The target was dTDP-4-dehydrorhamnose 3,5-epimerase from Candidatus Methylopumilus planktonicus, with the sequence: MRFSSLEIPDVLLIEPKIFEDERGIVFESYRENLIEEKIGRKISFVQENICVSKKGFVRGLHYQTYPMEQDKLVRVTRGEVFDVVVDLRKNLPTFGQYITQVLSSKNRKQLFIPFGFAHGFLTLSDESEFSYKLSNYYSPENQHCLLWSDPQLAIPWPYDFKRIKASIRDQQGHFFDHTNLEASKID

The starting design was a 65-residue minibinder: SKKLKEILEAMIAYFHRKEGFTKKELKFLEEVMEILVRLYSKGIISERVARRILLNVFFYLIEQQ

Here is the predicted structure of the unmutated complex.
């Protein structure tokens, strides 16, 4: 299992070690002690969600505020997505910066996303199966959505913009420059 | 205010780069923007509401293409 820091070092790219034989492949998709060693703190993932999404749909950008912040461990079990992570920690130099990664069942890449980030993805394949582990339960009172199409962030979605679809809730996410109140709760 | 107008102009420019609105559509968007700025100046709508309305008009125009 290989760990790489990205443009925002607290977001970790995780690449499993693949063991292949005549039957196919085996790999450790999750190893708690290695993640905890890398991040320097304990993690308890208490919920795992599976999303099945059609091509051209965006989900996100989602986050939860205090006291229900969420670390996330994300991977694609089938298909391919364009994954986006936006730093909402307002007192850090990386505030408003974002990371993009193509995650797929073929590349088997995973992201560890600490709390304080908004997260979402666009399905690039005909269908995607997306798995994410969460360090806190879903909390409707603390859940927020950052607008995926925010003009200031200008996220470079690799898809014809007019064909991107989102849920009503995700289409009504808040503008990035309205994050200040929510970001103060994160840090 | 002048700050809201600048924000709305930047929104129009961004979505125009993404979608390539016609001259007629751009004129319509500018007229919508001027109404929103006026409503904001009168205290009828907030800055947040003005930006949300303009965003919804963008997606409406996109859907009609």
């Amino acid at each position: 299992m290989r760990f790489s820091s990205l443009e925002i070092p607290d977001v970790l790219l995780i690449e499993p070690k693949i063991f292949e034989d005549e039957r196919g492949i085996v790999f450790e998709s999750y190893r708690e002690n290695l993640i905890e060693e890398k991040i320097g703190r304990k993690i308890s993932f208490v919920q795992e969600n599976i999303c099945v999404s059609k091509k051209g749909f965006v989900r996100g950008l989602h986050y939860q505020t205090y006291p229900m912040e969420q670390d996330k461990l994300v991977r694609v079990t089938r298909g391919e997505v364009f994954d986006v992570v936006v730093d909402l920690r307002k007192n850090l130099p990386t505030f408003g910066q974002y990371i993009t990664q193509v995650l797929s069942s073929k590349n088997r890449k995973q992201l560890f996303i600490p709390f304080g980030f908004a997260h979402g993805f666009l399905t690039l394949s005909d269908e995607s199966e997306f798995s994410y582990k969460l360090s806190n339960y879903y909390s409707p009172e603390n859940q927020h959505c950052l607008l995926w199409s925010d003009p200031q962030l200008a996220i470079p979605w690799p898809y014809d913009f007019k064909r991107i679809k989102a849920s009503i809730r995700d289409q009504q996410g808040h503008f990035f420059d309205h994050t200040n109140l929510e970001a103060s709760k994160i840090d | 205010s002048k700050k809201l107008k600048e924000i709305l102009e930047a929104m129009i420019a961004y979505f125009h780069r993404k979608e390539g609105f016609t001259k007629k559509e751009l004129k319509f968007l500018e007229e919508v923007m001027e109404i929103l700025v006026r409503l904001y100046s009168k205290g009828i709508i907030s800055e947040r509401v003005a930006r949300r309305i303009l965003l919804n008009v963008f997606f409406y125009l996109i859907e009609q293409q």

The site lay between target residues L147 and H178 and consisted mostly of loops. It offered nonpolar surface at L147, W148, P151, F161 and F175, with charge at K162 and D177. The binder met it with helices 1 and 3. Below, residues numbered up to 65 belong to the binder and all higher numbers to the target. Every structure and every change in binding was computed, and none was measured.

The first candidate, R51Q, probably bound less tightly than the start, according to the prediction. In helix 3, R51 had rested on F175 and formed a salt bridge with D177. Neutral glutamine could not keep that charge pairing, but the candidate had no reliable pose in which to confirm a cause.

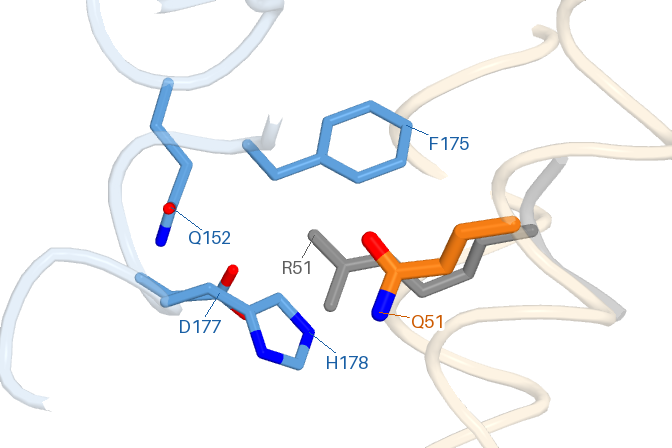
R51Q beside target F175 and D177, with the old side chain in gray, the new one in orange and target residues in blue. The close-ups each come from a single predicted structure, whose polar contacts are dashed; a bond that most other predictions lack is treated as absent in the text.

F15A was classed as strongly reducing predicted affinity. The helix 1 phenylalanine had lain against P151 and F161. No dependable pose emerged, though cutting the ring back to a methyl group presumably left these nonpolar surfaces uncovered.

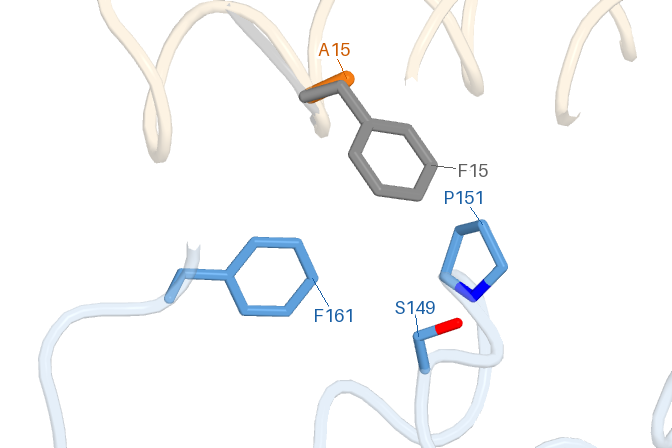
F15A, laid onto the earlier design's pose, with target S149, P151 and F161.

E19S+R48E+R51Q appeared highly beneficial to predicted binding and became the best design so far. In helix 1, S19 still touched K162 but lacked the glutamate's backbone hydrogen bond and F161 contact. In helix 3, E48 stayed against H178, and Q51 stayed on F175 without the salt bridge. F15 also reached S149. Since R51Q alone had lost ground, the gain seemed to depend on one or both accompanying edits, although the contacts did not reveal how.

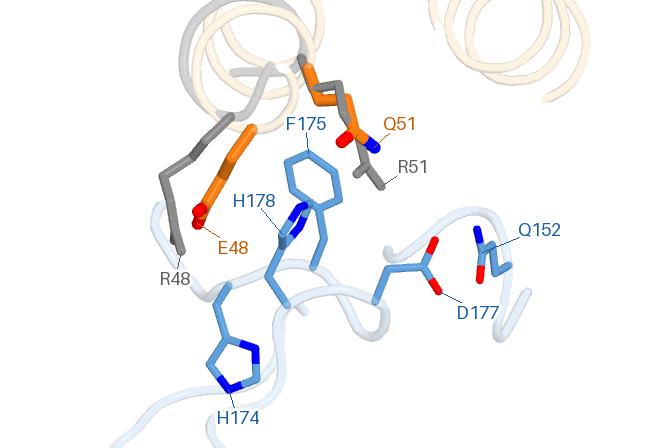
R51Q and R48E near target F175, D177 and H178.

M11Q+Y14F+L55F probably weakened modelled binding and was set aside. Position 11 moved from F175 to P151, while F14 kept the tyrosine's contacts with P151 and A154, and F55 kept the leucine's with L147 and F175. Elsewhere, F15 lost S149, and F59 lost W148 and F161. The bulkier F55 may have disturbed its helix 3 neighbor, but the edits could not be separated.

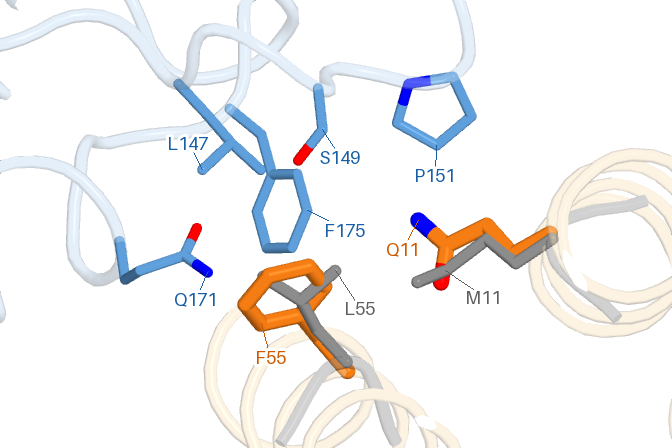
L55F and M11Q with target L147, P151 and F175.

The predicted effect of F15M+E48I+F59V was a large drop in affinity, and the complex could not be modelled reliably. Besides replacing the glutamate at H178, it removed the F15 ring from S149, P151 and F161 and the F59 ring from W148, F161 and Q171. Flexible methionine and short valine were plausibly poor substitutes for those broad faces.

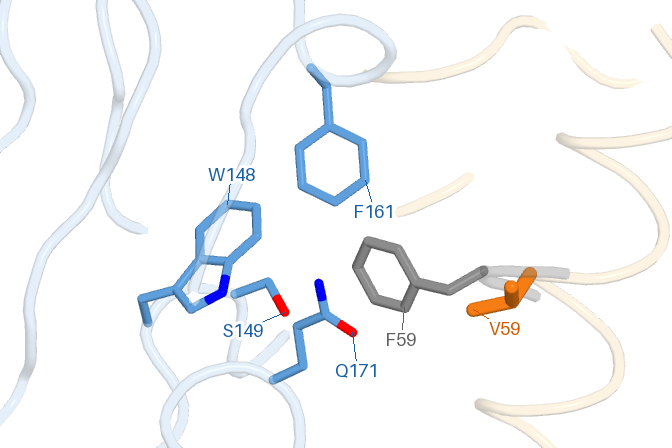
F59V with target W148, F161 and Q171.

K18A appeared severely detrimental to computed binding. Like the lysine, A18 touched F161, and it made a backbone-to-backbone hydrogen bond there. Helix 1 shifted its other contacts, however: Y14 gained F161 and a bond to the I155 backbone, M11 traded F175 for P151, and F15 lost S149 and P151. The long lysine may have helped seat the helix.

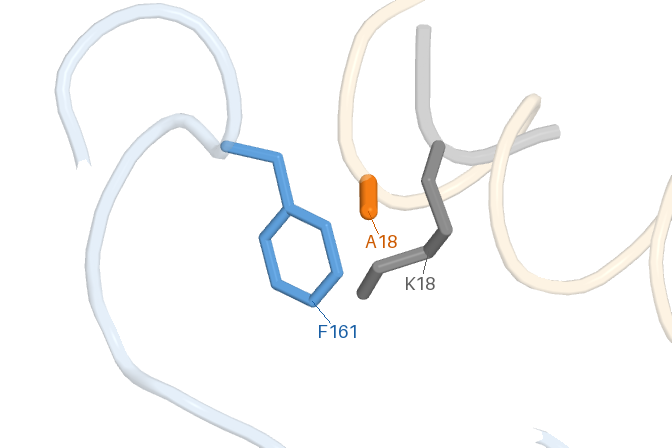
K18A beside target F161.

F15Y+E48A+Q65A probably left the binder holding less tightly in the model. Y15 preserved the ring's packing and added hydrogen bonds to S149. A48 only grazed H178, and A65, at the binder's tail, lost a faint contact with K162. The new bonds may not have repaid the cost of burying a hydroxyl, or the shortened side chains may have been responsible.

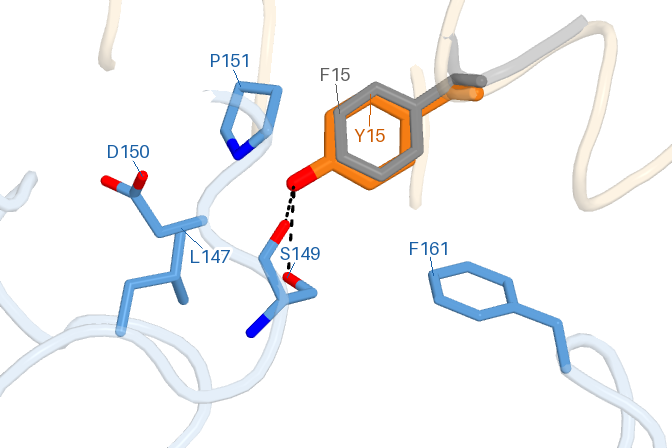
F15Y with target S149, P151 and F161.

K18R was classed as reducing predicted affinity. Arginine retained the charge and the F161 contact and bonded to the backbone of I155 and W157. M11 gained P151, but F59 lost F161. The larger guanidinium group perhaps made its bonds at the expense of packing nearby.

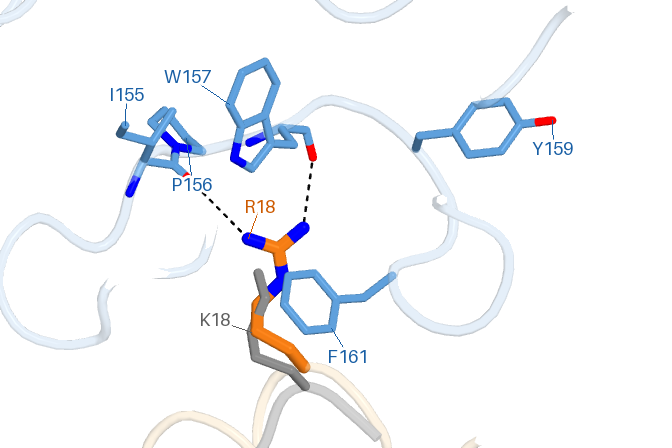
K18R with target I155, W157 and F161.

I7Y+M11A+V37L appeared beneficial to modelled binding and replaced the best design so far. Y7 reached P151, whereas the isoleucine had made no lasting contact. A11 also settled on P151, giving up methionine's contact with F175, and L37 in helix 2 remained off the interface. Y14 gained F161 and a hydrogen bond to the I155 backbone, and K18 bonded to the W157 backbone. The F15–P151, S19–K162 and R52–Q172 packing was lost. A small residue at 11 with a ring one turn away may have fitted helix 1 better around the proline, though no edit was tested alone.

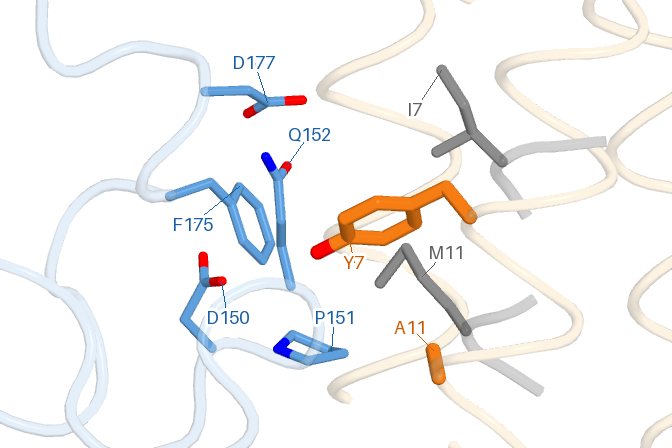
I7Y and M11A with target P151, Q152 and F175.

By prediction, F15L+K18I+I62V probably bound far less tightly. L15 and I18 both touched F161, but position 15 lost S149 and position 18 lost its hydrogen bonds to W157 and F161. In helix 3, V62 kept K162 but fell short of F161, as did Y14. New contacts from F58 to F161 and Q65 to K162 evidently did not make up for this reshaping.

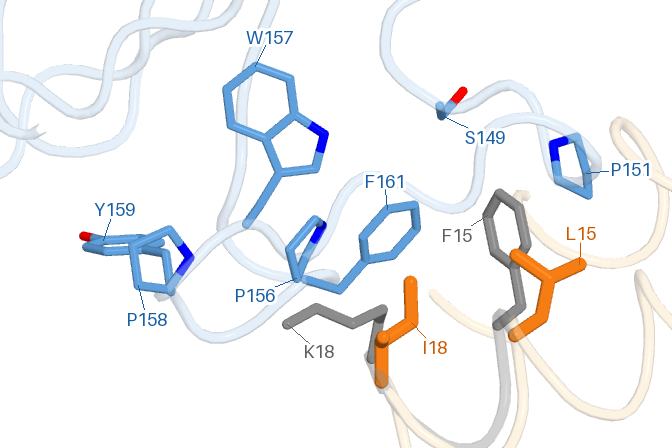
K18I and F15L with target S149, W157 and F161.

E48M+F59A+I62N was rated as sharply lowering predicted affinity and gave no trustworthy pose. E48 had lain against H178, F59 against W148, S149 and Q171, and I62 against F161 and K162. Removing the ring and making position 62 polar likely stripped much of the hydrophobic face from the end of helix 3.

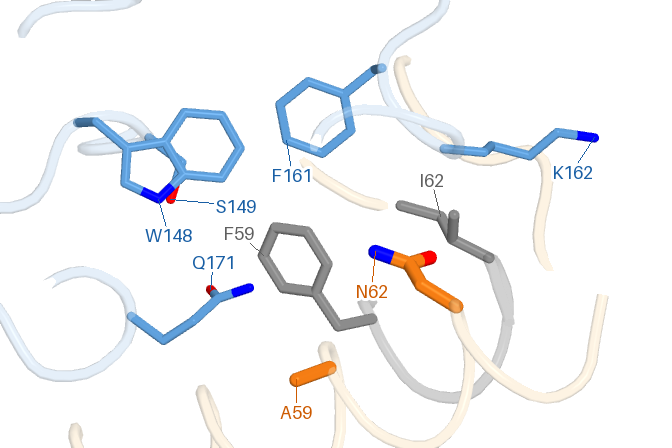
F59A and I62N with target W148, F161 and K162.

Y14M+R52L+I62E appeared very damaging to computed binding, and its placement was likewise uncertain. Y14 had spanned P151, A154, I155 and F161, while R52 in helix 3 had rested on F175. Their hydrogen bonds to the backbone of I155 and G173, respectively, were probably beyond the nonpolar replacements. E62 also introduced charge where isoleucine had covered F161.

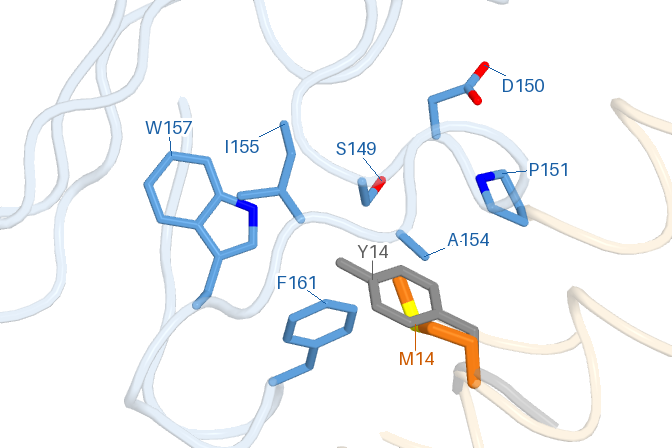
Y14M, laid onto the earlier design's pose, with target P151, A154, I155 and F161.

A10K probably tightened modelled binding, and it was carried forward as the best design so far. The helix 1 alanine had made no persistent contact, and the lysine merely brushed P151 and Q152. So light a touch hardly explained the gain, although a flexible, charged side chain generally suits the wet rim of an interface.

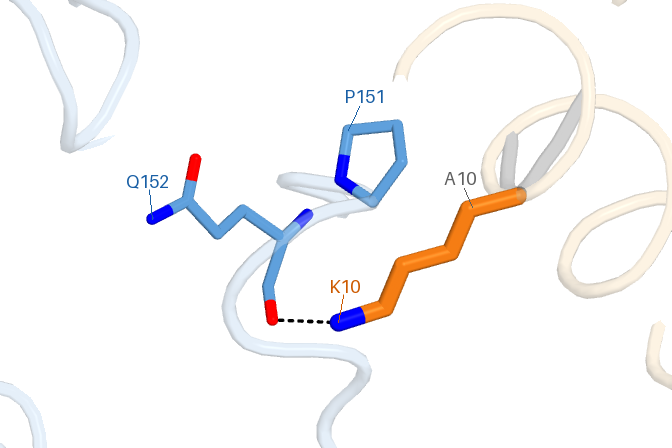
A10K beside target P151 and Q152.

K18A, made on this newer background, was classed as lowering predicted affinity, though less sharply than before. Alanine preserved the packing and main-chain hydrogen bond with F161 but lost the bond to the W157 backbone, while Y14 gained S149. The lysine side chain thus seemed to contribute something that the main chain could not supply.

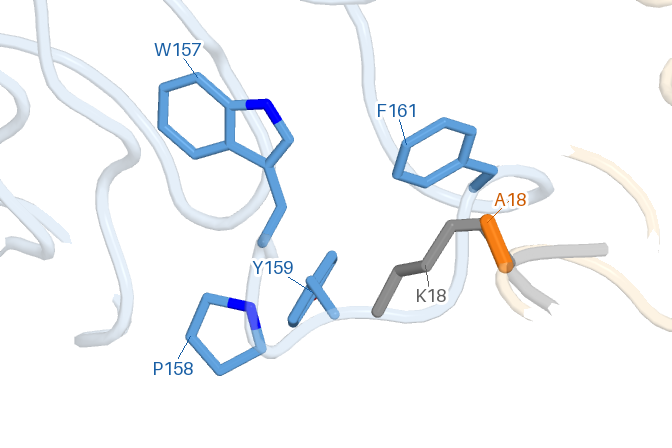
K18A with target W157 and F161.

K3E+K18G+Q51M appeared highly detrimental to predicted binding. Position 3 remained clear of the target, and M51 lay on F175 as glutamine had. G18 kept the main-chain bond to F161 but lost both the packing there and the W157 bond. New Y14–S149 and Q65–K162 contacts also formed. Glycine, which additionally destabilizes helices, was a plausible cause but was not isolated.

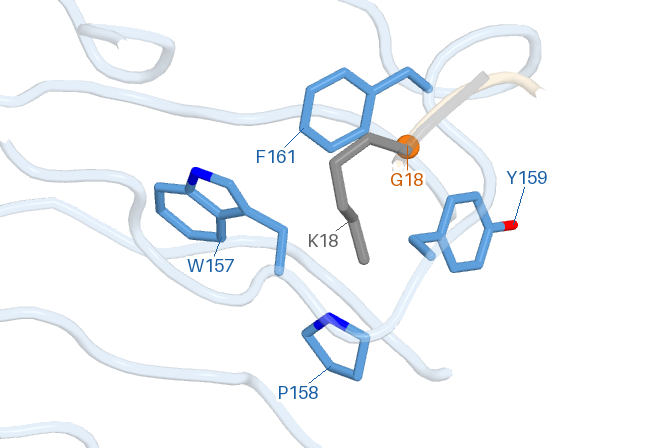
K18G with target W157 and F161.

F59A alone probably left the binder far weaker in the model. The ring had packed against W148, and alanine made no lasting contact. The effect spread: Y14 lost its packing on I155, K18 its main-chain bond to F161, and I62 its contact with F161. This suggested that F59 helped position both binding helices.

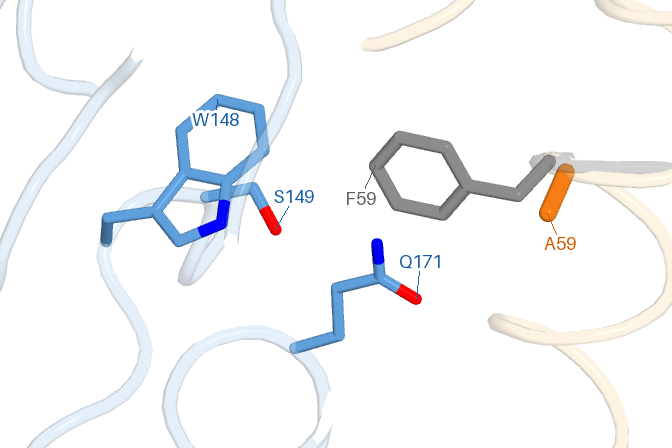
F59A with target W148, S149 and Q171.

A11G+Y14I+Q51N was classed as greatly reducing computed affinity, with no credible pose. It removed the methyl group on P151, replaced the tyrosine that bonded to I155 and reached F161, and shortened the side chain on F175. All these replacements are also poorer helix formers, so both shape and packing may have suffered.

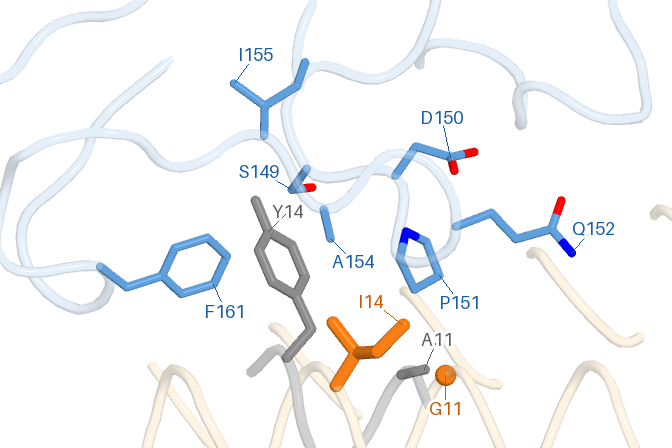
Y14I and A11G with target P151, A154, I155 and F161.

V49E+A50L+Q51M appeared strongly unfavorable to predicted binding. Positions 49 and 50 in helix 3 made no sustained target contact before or after, and M51 stayed on F175. Yet Y14 lost F161 and all contact with I155, while F15 regained P151, S19 regained K162 and R52 bonded to the Q172 backbone. The edits may have altered the binder's own packing and so its seating.

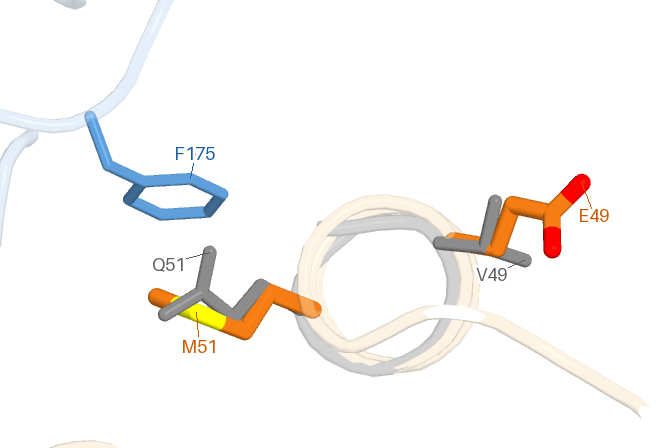
Q51M and V49E with target F175, the old binder laid onto the new pose.

The best design overall was therefore the A10K candidate, which differed from the start by I7Y+A10K+M11A+E19S+V37L+R48E+R51Q. It had a confidently modelled interface and was predicted to bind much more tightly than the start. Its sequence was: SKKLKEYLEKAIAYFHRKSGFTKKELKFLEEVMEILLRLYSKGIISEEVAQRILLNVFFYLIEQQ

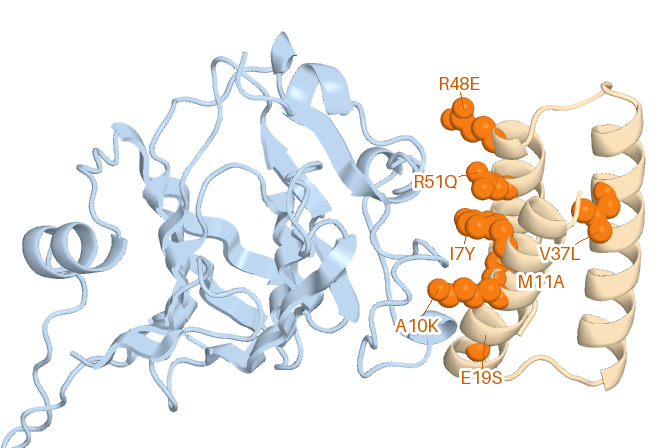
The final complex, with the target in pale blue, the binder in pale orange and the side chains that differ from the start as orange spheres.

For this target, the predictions favored aromatic packing supported by hydrogen bonds to exposed loop backbone. Single edits gave the firmest evidence, for phenylalanine at binder position 15 against target S149 and F161, phenylalanine at 59 against W148, and lysine at 18 on F161 and the W157 backbone. Lysine was also preferred to alanine at position 10, on the rim. Combined edits pointed less directly to a ring at 7 and a small residue at 11 around P151, tyrosine at 14 bonding to I155, and aliphatic L55 and I62 covering L147, F175 and F161. At the other end of the site, the favored design placed Q51 and R52 on F175, with R52 bonding to G173, and E48 on H178. The salt bridge to D177 was dispensable only in the company of other edits. The predictions argued against shrinking the rings at 14, 15 or 59, replacing K18 even with arginine, putting glycine in helix 1 or making position 62 polar, and they gave no reason to pursue extra hydrogen bonds at the cost of existing packing.